# Designing a minibinder for a cyanobacterial substrate-binding protein

The target is a PhnD/SsuA/transferrin family substrate-binding protein from Cyanobacteriota.

Target sequence: MKRRNFLWYSLLLITGCTTATSKFNNNNPTSARPEKLRFAVTDAKELKDLERDYEPFRAVLEEILDIEVEFFPVENYFAATPAMLSGQLDLVWSGASEYLVLSARAKAVPIVGITRPEYYTVIAVRADSGIESVADLKGKTIDVRKEGSTASHLGAIELLMNAGLDPKVDIKTIASKDYSLNPLKTGEADAWSRTSYRYEQALEQEGASEREYPLIARGKPLPSDVLVVSDRLDSKFVEELRSRLLENQDKLTQAILSVATLAFRFQGTQLVPASDTDYDTIREVYRAIGQDDYL

Starting binder sequence: SDDSLNDDVLDEEEQLAMMEFMTRRILRRARAAGYISPQQYRVVTTKLDHLKEMGVDEARALMDDLAAVLADVPEISDADAAALQ

Structure prediction before any mutation:
């Protein structure tokens, strides 16, 4: 109920472009429209992964744009950079952290955010640890699961910084690569940072309660995944693309949610206007840990 | 080497386990909100109870079928579902 009304209100905020939608149904004679768009996803390395998970989204893109959309597999976001710069790659679905690299190095232009309202960092501790706040982590060890991960590492660093801690000197980080609560149970770590839904799953798998592993922090939703385009595309076409994506978000979000691997990640997703400054918080985190050479 | 920055890039078995966990969570919310009946909930969760007996491809196909059906069901929080009662 409330979600349907929210989607309707979101369309109202965008509806200033409804006349433009009508114009684009017949052709835009001033738009330099490409014959096709080559489309990559930073987290989908192979054509089989793209076809398995993103074919419904690709098909809706073709429908709403009236342009062929072709998958362009990339091994990683580093490979996407030269492909965008050379004009081989036009459109990328990027995670928030990967976007920073594409923005800085490929001159990628953000057009639409794909929100993940349930994607945020939590920090858990053992109940008997005596740790009651993030500030209490000074001099302690936090398991961030994997270095460079958006929620488990960068989101945790943001929460530390917000509590007045310097992540370079006040905290020791380890990267267990263990999804379970074992790093907390064994004492390898004093604190454990993961996504909110990973915490829920880890408690269930352990047969444990929140009382046994209480949270000392819950972050805000992390910056959204983002659709970005090559700066080689005509700016009038880019504006048409942005408008059509936002005006057709119900079809696009349905396509996303129709595939199980995306559905669990994108519960509550909306398409929203994106700008580069939406990612400034993640940039501050990278600077705070001394990794600003890539930004 | 694993150079992914995404928290959700998992091996296939772990990915299926997370997909099952989240699908059951969605089903609980849908039942609480009245979008599916208790009988529909039991039928679907009984199918999910057999996921570990399936081959990986069959399990993914079932999970995709469920996601496609559930994509049209509005999602609301447990708190919002209780407020609607």
């Amino acid at each position: 109920m409330k979600r349907r009304n929210f989607l309707w209100y979101s369309l109202l905020l965008i509806t200033g472009c409804t006349t433009a939608t009508s114009k684009f149904n017949n052709n835009n004679p001033t738009s330099a429209r490409p014959e096709k768009l080559r489309f990559a996803v930073t987290d989908a390395k192979e054509l089989k992964d793209l076809e398995r998970d993103y074919e419904p989204f690709r098909a809706v893109l073709e429908e709403i744009l009236d342009i062929e959309v072709e998958f362009f597999p990339v091994e990683n976001y580093f490979a996407a950079t030269p492909a965008m710069l050379s004009g081989q790659l036009d459109l990328v679905w990027s995670g928030a952290s990967e976007y920073l690299v594409l923005s800085a190095r490929a001159k990628a232009v953000p057009i639409v955010g794909i929100t993940r309202p349930e994607y945020y960092t939590v920090i858990a501790v053992r109940a008997d640890s005596g740790i009651e706040s993030v500030a209490d982590l000074k001099g302690k060890t936090i398991d961030v699961r994997k270095e460079g991960s958006t929620a488990s590492h960068l989101g945790a660093i943001e929460l530390l910084m917000n509590a007045g801690l310097d992540p370079k000197v006040d905290i020791k980080t380890i990267a267990s690569k263990d999804y379970s609560l074992n790093p907390l149970k064994t004492g390898e770590a004093d604190a454990w940072s993961r996504t909110s839904y990973r915490y829920e799953q880890a408690l269930e798998q352990e047969g444990a309660s929140e009382r046994e592993y209480p949270l000392i922090a819950r972050g805000k939703p992390l910056p959204s995944d983002v659709l970005v385009v090559s700066d080689r595309l005509d700016s009038k076409f880019v504006e048409e693309l942005r408008s059509r994506l936002l005006e057709n978000q119900d079809k696009l979000t349905q396509a996303i949610l129709s595939v199980a691997t995306l559905a669990f990640r994108f519960q509550g997703t909306q398409l929203v206007p994106a700008s580069d400054t939406d990612y400034d918080t993640i940039r501050e985190v990278y600077r705070a840990i001394g990794q600003d050479d890539y930004l | 080497s694993d150079d992914s920055l995404n928290d959700d890039v998992l091996d296939e078995e772990e990915q299926l386990a997370m997909m099952e966990f989240m699908t059951r969570r969605i089903l609980r919310r849908a039942r609480a909100a009245g979008y599916i009946s208790p009988q529909q909930y039991r039928v679907v969760t009984t199918k999910l109870d057999h996921l570990k007996e399936m081959g990986v491809d069959e399990a993914r196909a079932l999970m995709d079928d469920l996601a496609a059906v559930l994509a049209d069901v509005p999602e609301i929080s447990d708190a919002d579902a209780a407020a609607l009662q």

All structures and binding outcomes here come from computation, not experiment.

## The binder's N-terminal loop and helices 1 and 3

Problem: What does D3S+M18E+D80E do to the starting binder, the first parent sequence?

Solution: Predicted affinity falls. In binder helix 1, Met18 lies against target Tyr197, Arg198, Gln201 and Phe264, whereas Glu18 keeps only Tyr197, adding a hydrogen bond to it. A charge may suit this partly aromatic patch poorly. Binder residue 3 also trades target Asn76 for Tyr294, and the pose shifts. Binder residue 80 has no lasting contact.

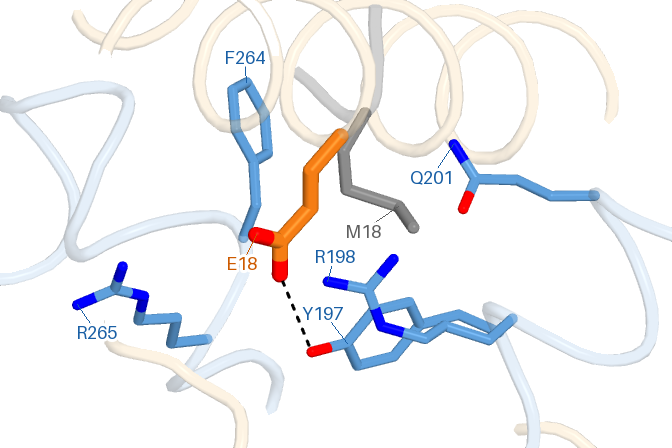
M18E, with the old side chain gray, the new one orange and target residues, including Tyr197 and Phe264, blue. Here and below, any dashes link polar atoms that lie close in one sampled model; the description keeps to bonds found in a majority of the models.

Problem: How does D7E+D64I compare with the parent sequence?

Solution: It is far less likely to bind, by the model, and cannot be placed reliably. Binder Asp7 normally pairs with target Arg145 and hydrogen-bonds to Tyr119, Ser149, Ser152 and nearby backbone. Glutamate may be too long for that pocket, although Ile64 also cannot reproduce binder Asp64's hydrogen bond to the target's Ala260 backbone.

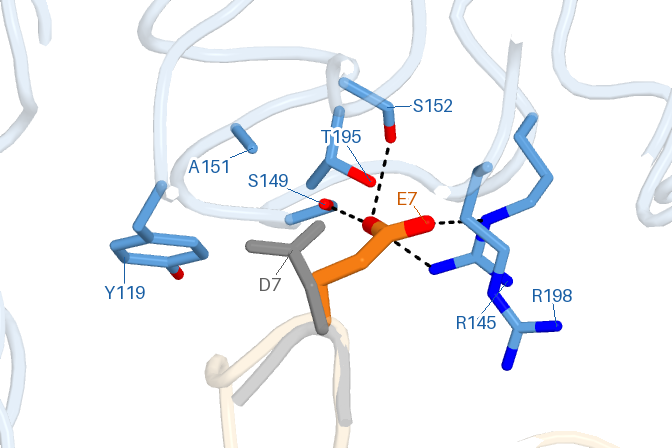
D7E among target Tyr119, Arg145, Ser149 and Ser152.

Problem: What follows from R60Q+D65E+D72E?

Solution: Computed binding goes down. Binder Gln60 removes a positive charge near target Arg52, which looks helpful, but Glu72 loses Asp72's hydrogen bond to target Gln254. That loss may outweigh the relief. Binder residue 65 has no steady partner in either form.

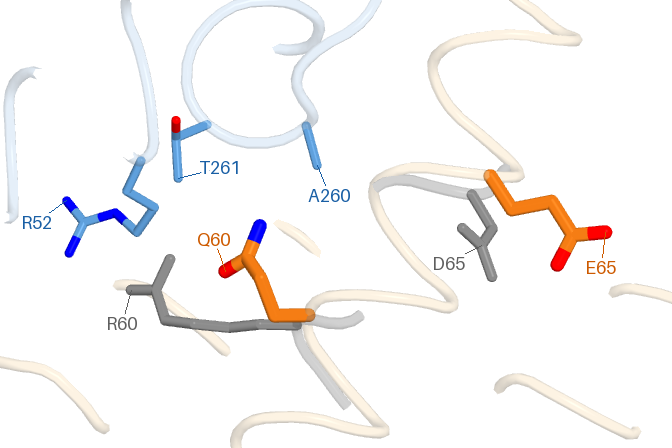
R60Q and D65E, with target Arg52, Ala260 and Thr261.

Problem: How does F21Y+R60L+I76V fare?

Solution: It comes out behind in the prediction. Binder Tyr21 keeps the ring against target Glu200, Gln201 and Glu204 and adds a hydrogen bond to Glu200. Binder Leu60 ends the repulsion from target Arg52 and, like Val76, finds no lasting partner. These contacts do not explain the decline.

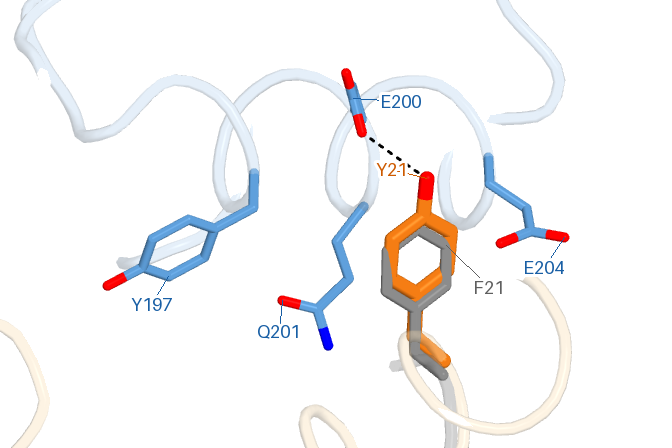
F21Y beside target Glu200, Gln201 and Glu204.

Problem: What is the effect of D2S+M18Y+A71K?

Solution: The candidate is inferior by the score. Binder Tyr18 misses target Gln201 and Phe264, perhaps because a rigid ring cannot follow the surface as methionine does. Ser2 gives up a salt bridge to target Lys146, and Lys71 only grazes target Leu257, where the small alanine sits closely.

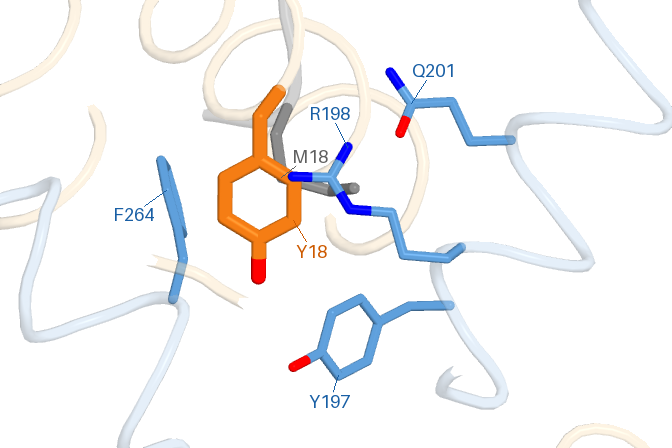
M18Y near target Tyr197, Arg198, Gln201 and Phe264.

Problem: What happens with M18D+D64I?

Solution: Predicted affinity falls sharply, and no dependable binding arrangement emerges. Binder Asp18 is short and charged, probably a poor replacement for methionine against the target's aromatic rings. However, both candidates containing D64I fare very badly, so losing the hydrogen bond to target Ala260 is also a plausible cause.

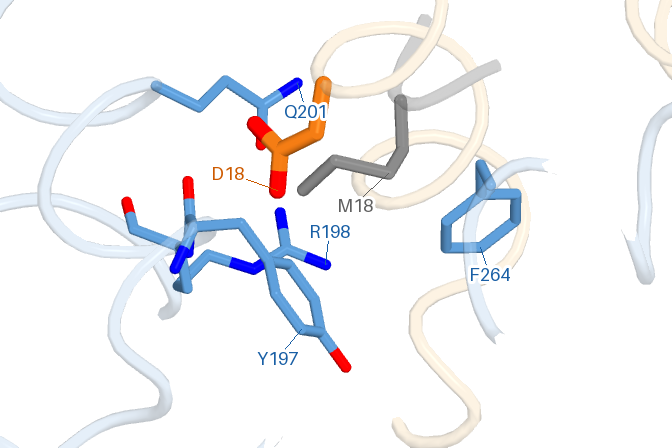
M18D, overlaid on the parent's pose, with target Tyr197 and Phe264.

## Around target Arg265 and Glu204

Problem: Where does S1D+Q15E stand against the starting binder?

Solution: Computed binding goes up, and this becomes the parent sequence. Binder Gln15 only brushes target Thr261, while Glu15 hydrogen-bonds to it and forms a salt bridge with target Arg265. Binder Asp1 makes faint contact with target Lys45. Both substitutions put an acid near a positive charge, which may explain the gain.

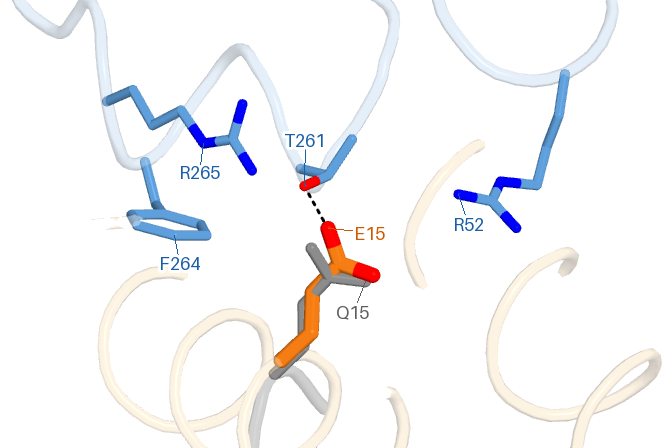
Q15E with target Thr261, Phe264 and Arg265.

Problem: What does S4F+E15A do to this parent sequence?

Solution: It comes out far behind in the prediction. Binder Ala15 loses the links to target Thr261 and Arg265. In the loop, Ser4 hydrogen-bonds to target Asp43 and Lys146, whereas Phe4 lies against target Tyr286, Gln291 and Tyr294. The pose shifts and binder Leu5 loses backbone hydrogen bonds, suggesting that the bulky ring displaces the loop.

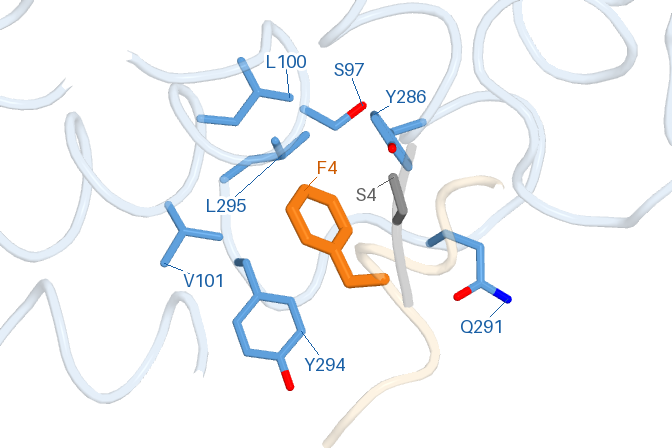
S4F, with the old binder overlaid on the new pose, near target Tyr286, Gln291 and Tyr294.

Problem: How does L10N+F21W+D72R compare?

Solution: Predicted affinity is about level, and the parent sequence stays. Binder Trp21 additionally reaches target Tyr197 and hydrogen-bonds to Glu204, but Asn10 gives up leucine's close fit against target Tyr179 and Arg198. Binder residue 72 remains marginal. Gains and losses may cancel in the shifted pose.

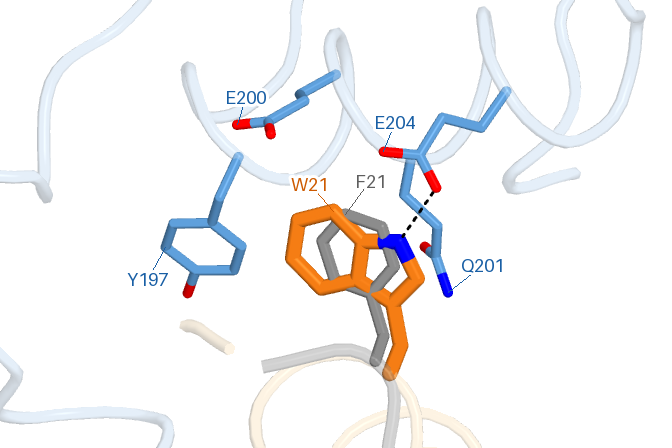
F21W beside target Tyr197, Glu200, Gln201 and Glu204.

Problem: What results from R28Q+A67T?

Solution: Computed binding goes down steeply. Binder Gln28 loses a light contact with target Glu204, and Thr67 keeps target Val259 and Ala260 but loses Ser258. Binder Arg25 and Arg29 also lose their salt bridges to target Glu118. Branched threonine may disturb the seating of the helices, or the lost charge may matter beside this acidic surface.

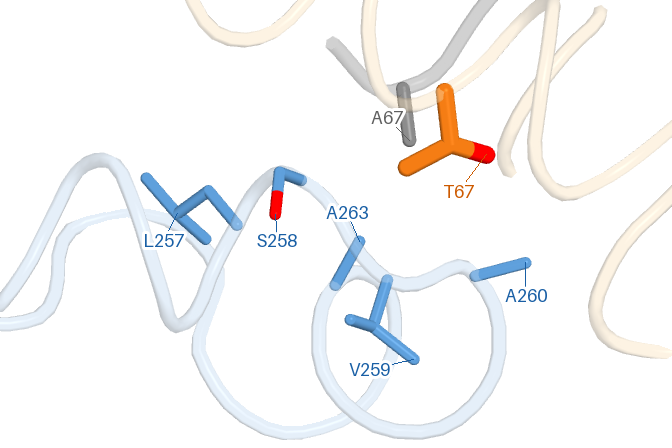
A67T with target Ser258, Val259 and Ala260.

Problem: How does the binder respond to D7S+F21L?

Solution: It is much less likely to bind, by the model, which finds no trustworthy placement. Serine cannot replace binder Asp7's salt bridge to target Arg145, and Leu21 offers less surface than phenylalanine. Together with the D7E candidate, this suggests that the pocket needs both aspartate's charge and its length, though neither substitution is tested alone.

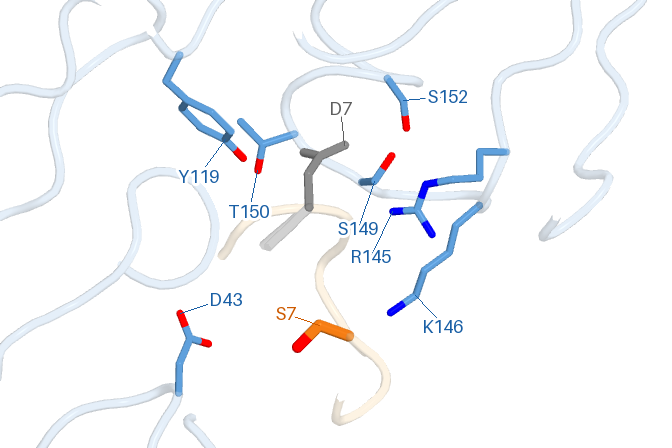
D7S, overlaid on the parent's pose, among target Tyr119, Arg145 and Ser152.

Problem: What about F21L+R29K+E75Q?

Solution: Predicted affinity falls. Binder Leu21 retains target Gln201 but loses Glu200 and Glu204. Lys29 preserves the salt bridge to target Glu118, while Gln75 removes a like charge near it and hydrogen-bonds to the target's Gly268 backbone. The missing ring is therefore a reasonable suspect, though the binder's N-terminal loop also loses contacts.

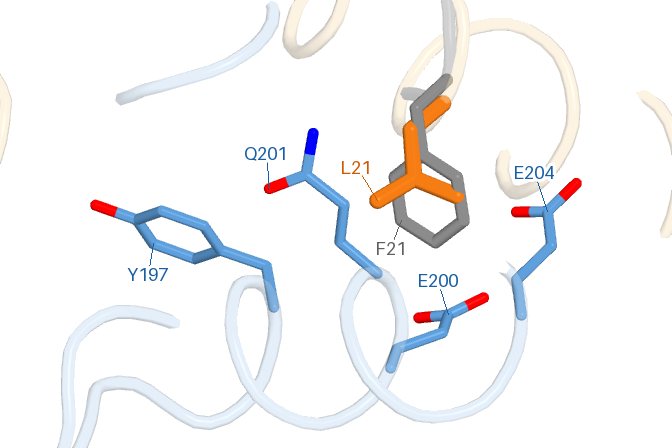
F21L near target Glu200, Gln201 and Glu204.

## Around target Phe264, Gln267 and Trp8

Problem: What is the outcome of E15L+L62F+D72S?

Solution: The candidate is superior by the score and becomes the parent sequence. Binder Leu15 exchanges polar links to target Thr261 and Arg265 for nonpolar contact with Phe264, plausibly extending the hydrophobic face of helix 1. Binder Phe62 has no stable contact here, and Ser72 just skims target Thr15 and Gln254. A new backbone hydrogen bond between binder Ala68 and target Ser258 may also help.

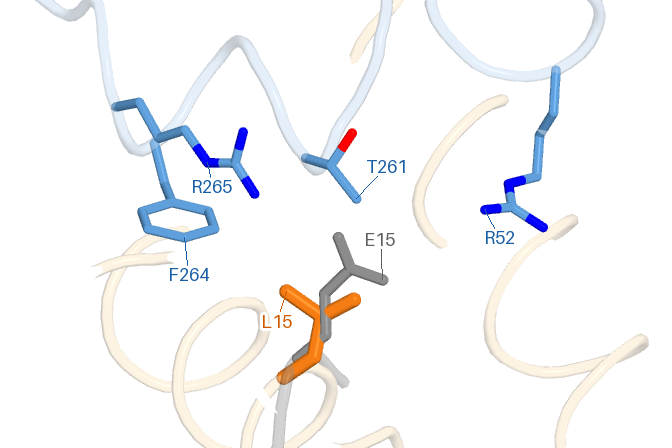
E15L with target Thr261, Phe264 and Arg265.

Problem: How does M22I+E58D+M63L perform?

Solution: Computed binding goes down. Binder Ile22 meets target Tyr197 and Phe264 as methionine does, residue 58 still has no steady partner, and residue 63 still grazes target Ala260. These sites offer no clear explanation, although binder Leu5 and Asp8 lose packing against target Gly148 and Tyr197, respectively.

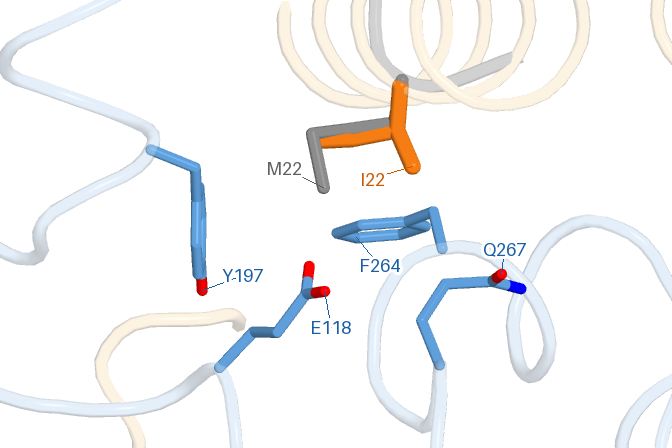
M22I beside target Tyr197 and Phe264.

Problem: What does I26L+E75H change?

Solution: Predicted affinity rises, and both substitutions carry forward. Binder Glu75 scarcely reaches target Gly268, whereas His75 rests against Glu118, Gln267 and Gly268 and hydrogen-bonds to the Gly268 backbone. A largely neutral ring probably suits the neighborhood of target Glu118 better than an acid does. Binder Leu26 loosens its contact with target Gln267, and binder Asp78 gains a hydrogen bond to target Tyr120. The two substitutions' contributions cannot be separated.

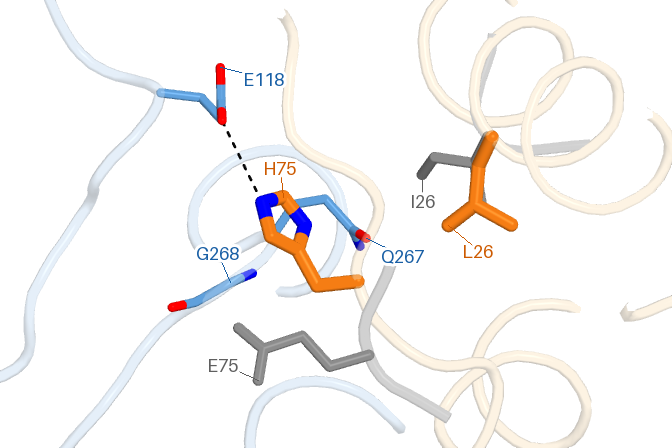
E75H and I26L, with the old binder overlaid on the new pose, near target Glu118, Gln267 and Gly268.

Problem: Where does L15Q+S72L land?

Solution: It comes out behind in the prediction. Binder Gln15 lies against target Thr261 instead of Phe264. Leu72 loses serine's hydrogen bond to target Gln254 and its contact with Thr15. Weaker hydrophobic packing at the first site or the missing hydroxyl at the second could be responsible.

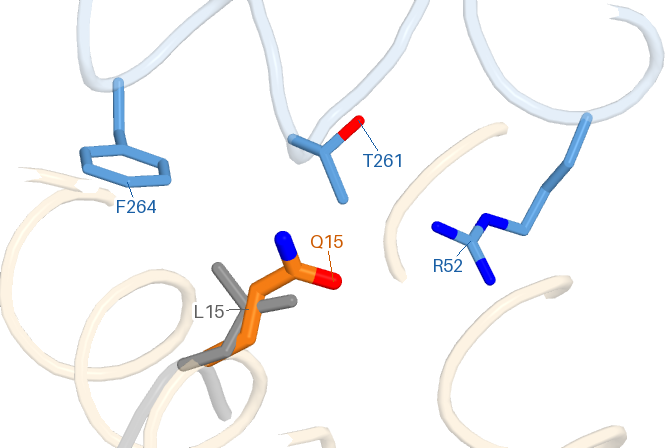
L15Q with target Arg52, Thr261 and Phe264.

Problem: What comes of Y35I+F62H?

Solution: The candidate is less likely to bind, by the model. In the current parent sequence, Phe62 leans on target Trp8, a contact that the more polar His62 does not sustain. Binder residue 35 only brushes target Ile14 either way. Lost aromatic packing may contribute, as may the broken salt bridge between binder Glu14 and target Arg198.

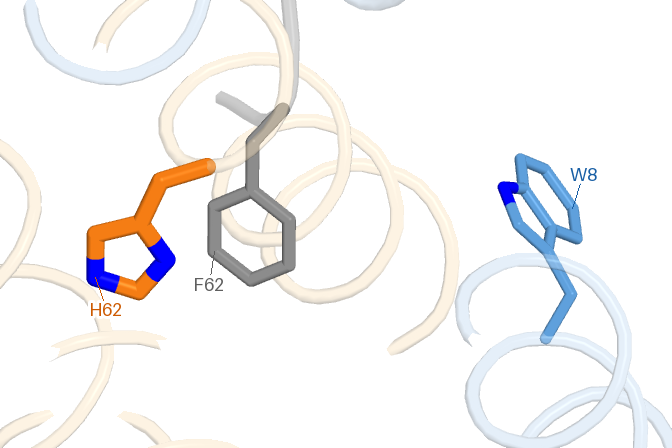
F62H with target Trp8.

## The whole interface

The best design carries S1D+Q15L+I26L+L62F+D72S+E75H. It comes out far ahead of the start in the prediction, with a confidently modelled interface.

Final sequence: DDDSLNDDVLDEEELLAMMEFMTRRLLRRARAAGYISPQQYRVVTTKLDHLKEMGVDEARAFMDDLAAVLASVPHISDADAAALQ

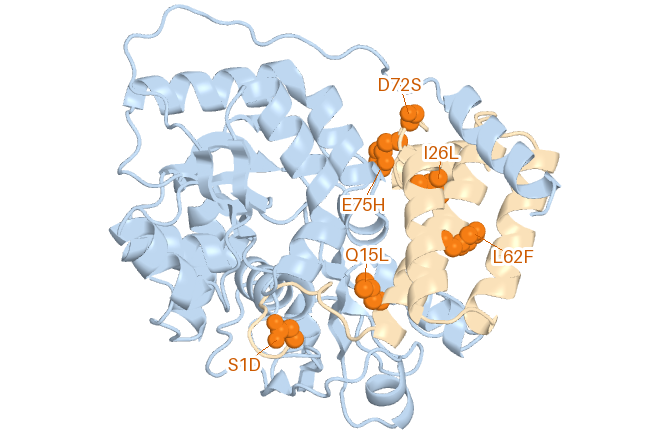
The final complex, with the target pale blue, the binder pale orange and side chains that differ from the start as orange spheres.

Because every candidate combines substitutions, preferences at single positions are inferences. The predictions favor a binder loop that places Asp7 in the polar pocket at target Arg145 and Asp8 beside target Arg116, with a small, polar Ser4 nearby.

On binder helix 1, they favor nonpolar Leu15, Met18, Met19 and Met22 around target Phe264, an aromatic ring at position 21, and Arg25 opposite target Glu200. Farther along the binder, they favor Phe62 against target Trp8, small alanines at 67 and 71, and hydrogen-bonding side chains at Asp64, Ser72 and His75.

The predictions argue against resizing or neutralizing binder Asp7, putting acids or tyrosine at 18, shrinking the ring at 21 to leucine, placing isoleucine at 64, or adding bulk at 4, 67 or 71. Removing an apparent repulsion does not ensure a gain either: both candidates that replace binder Arg60 lose predicted affinity, and in the final model that arginine forms a salt bridge with target Asp53.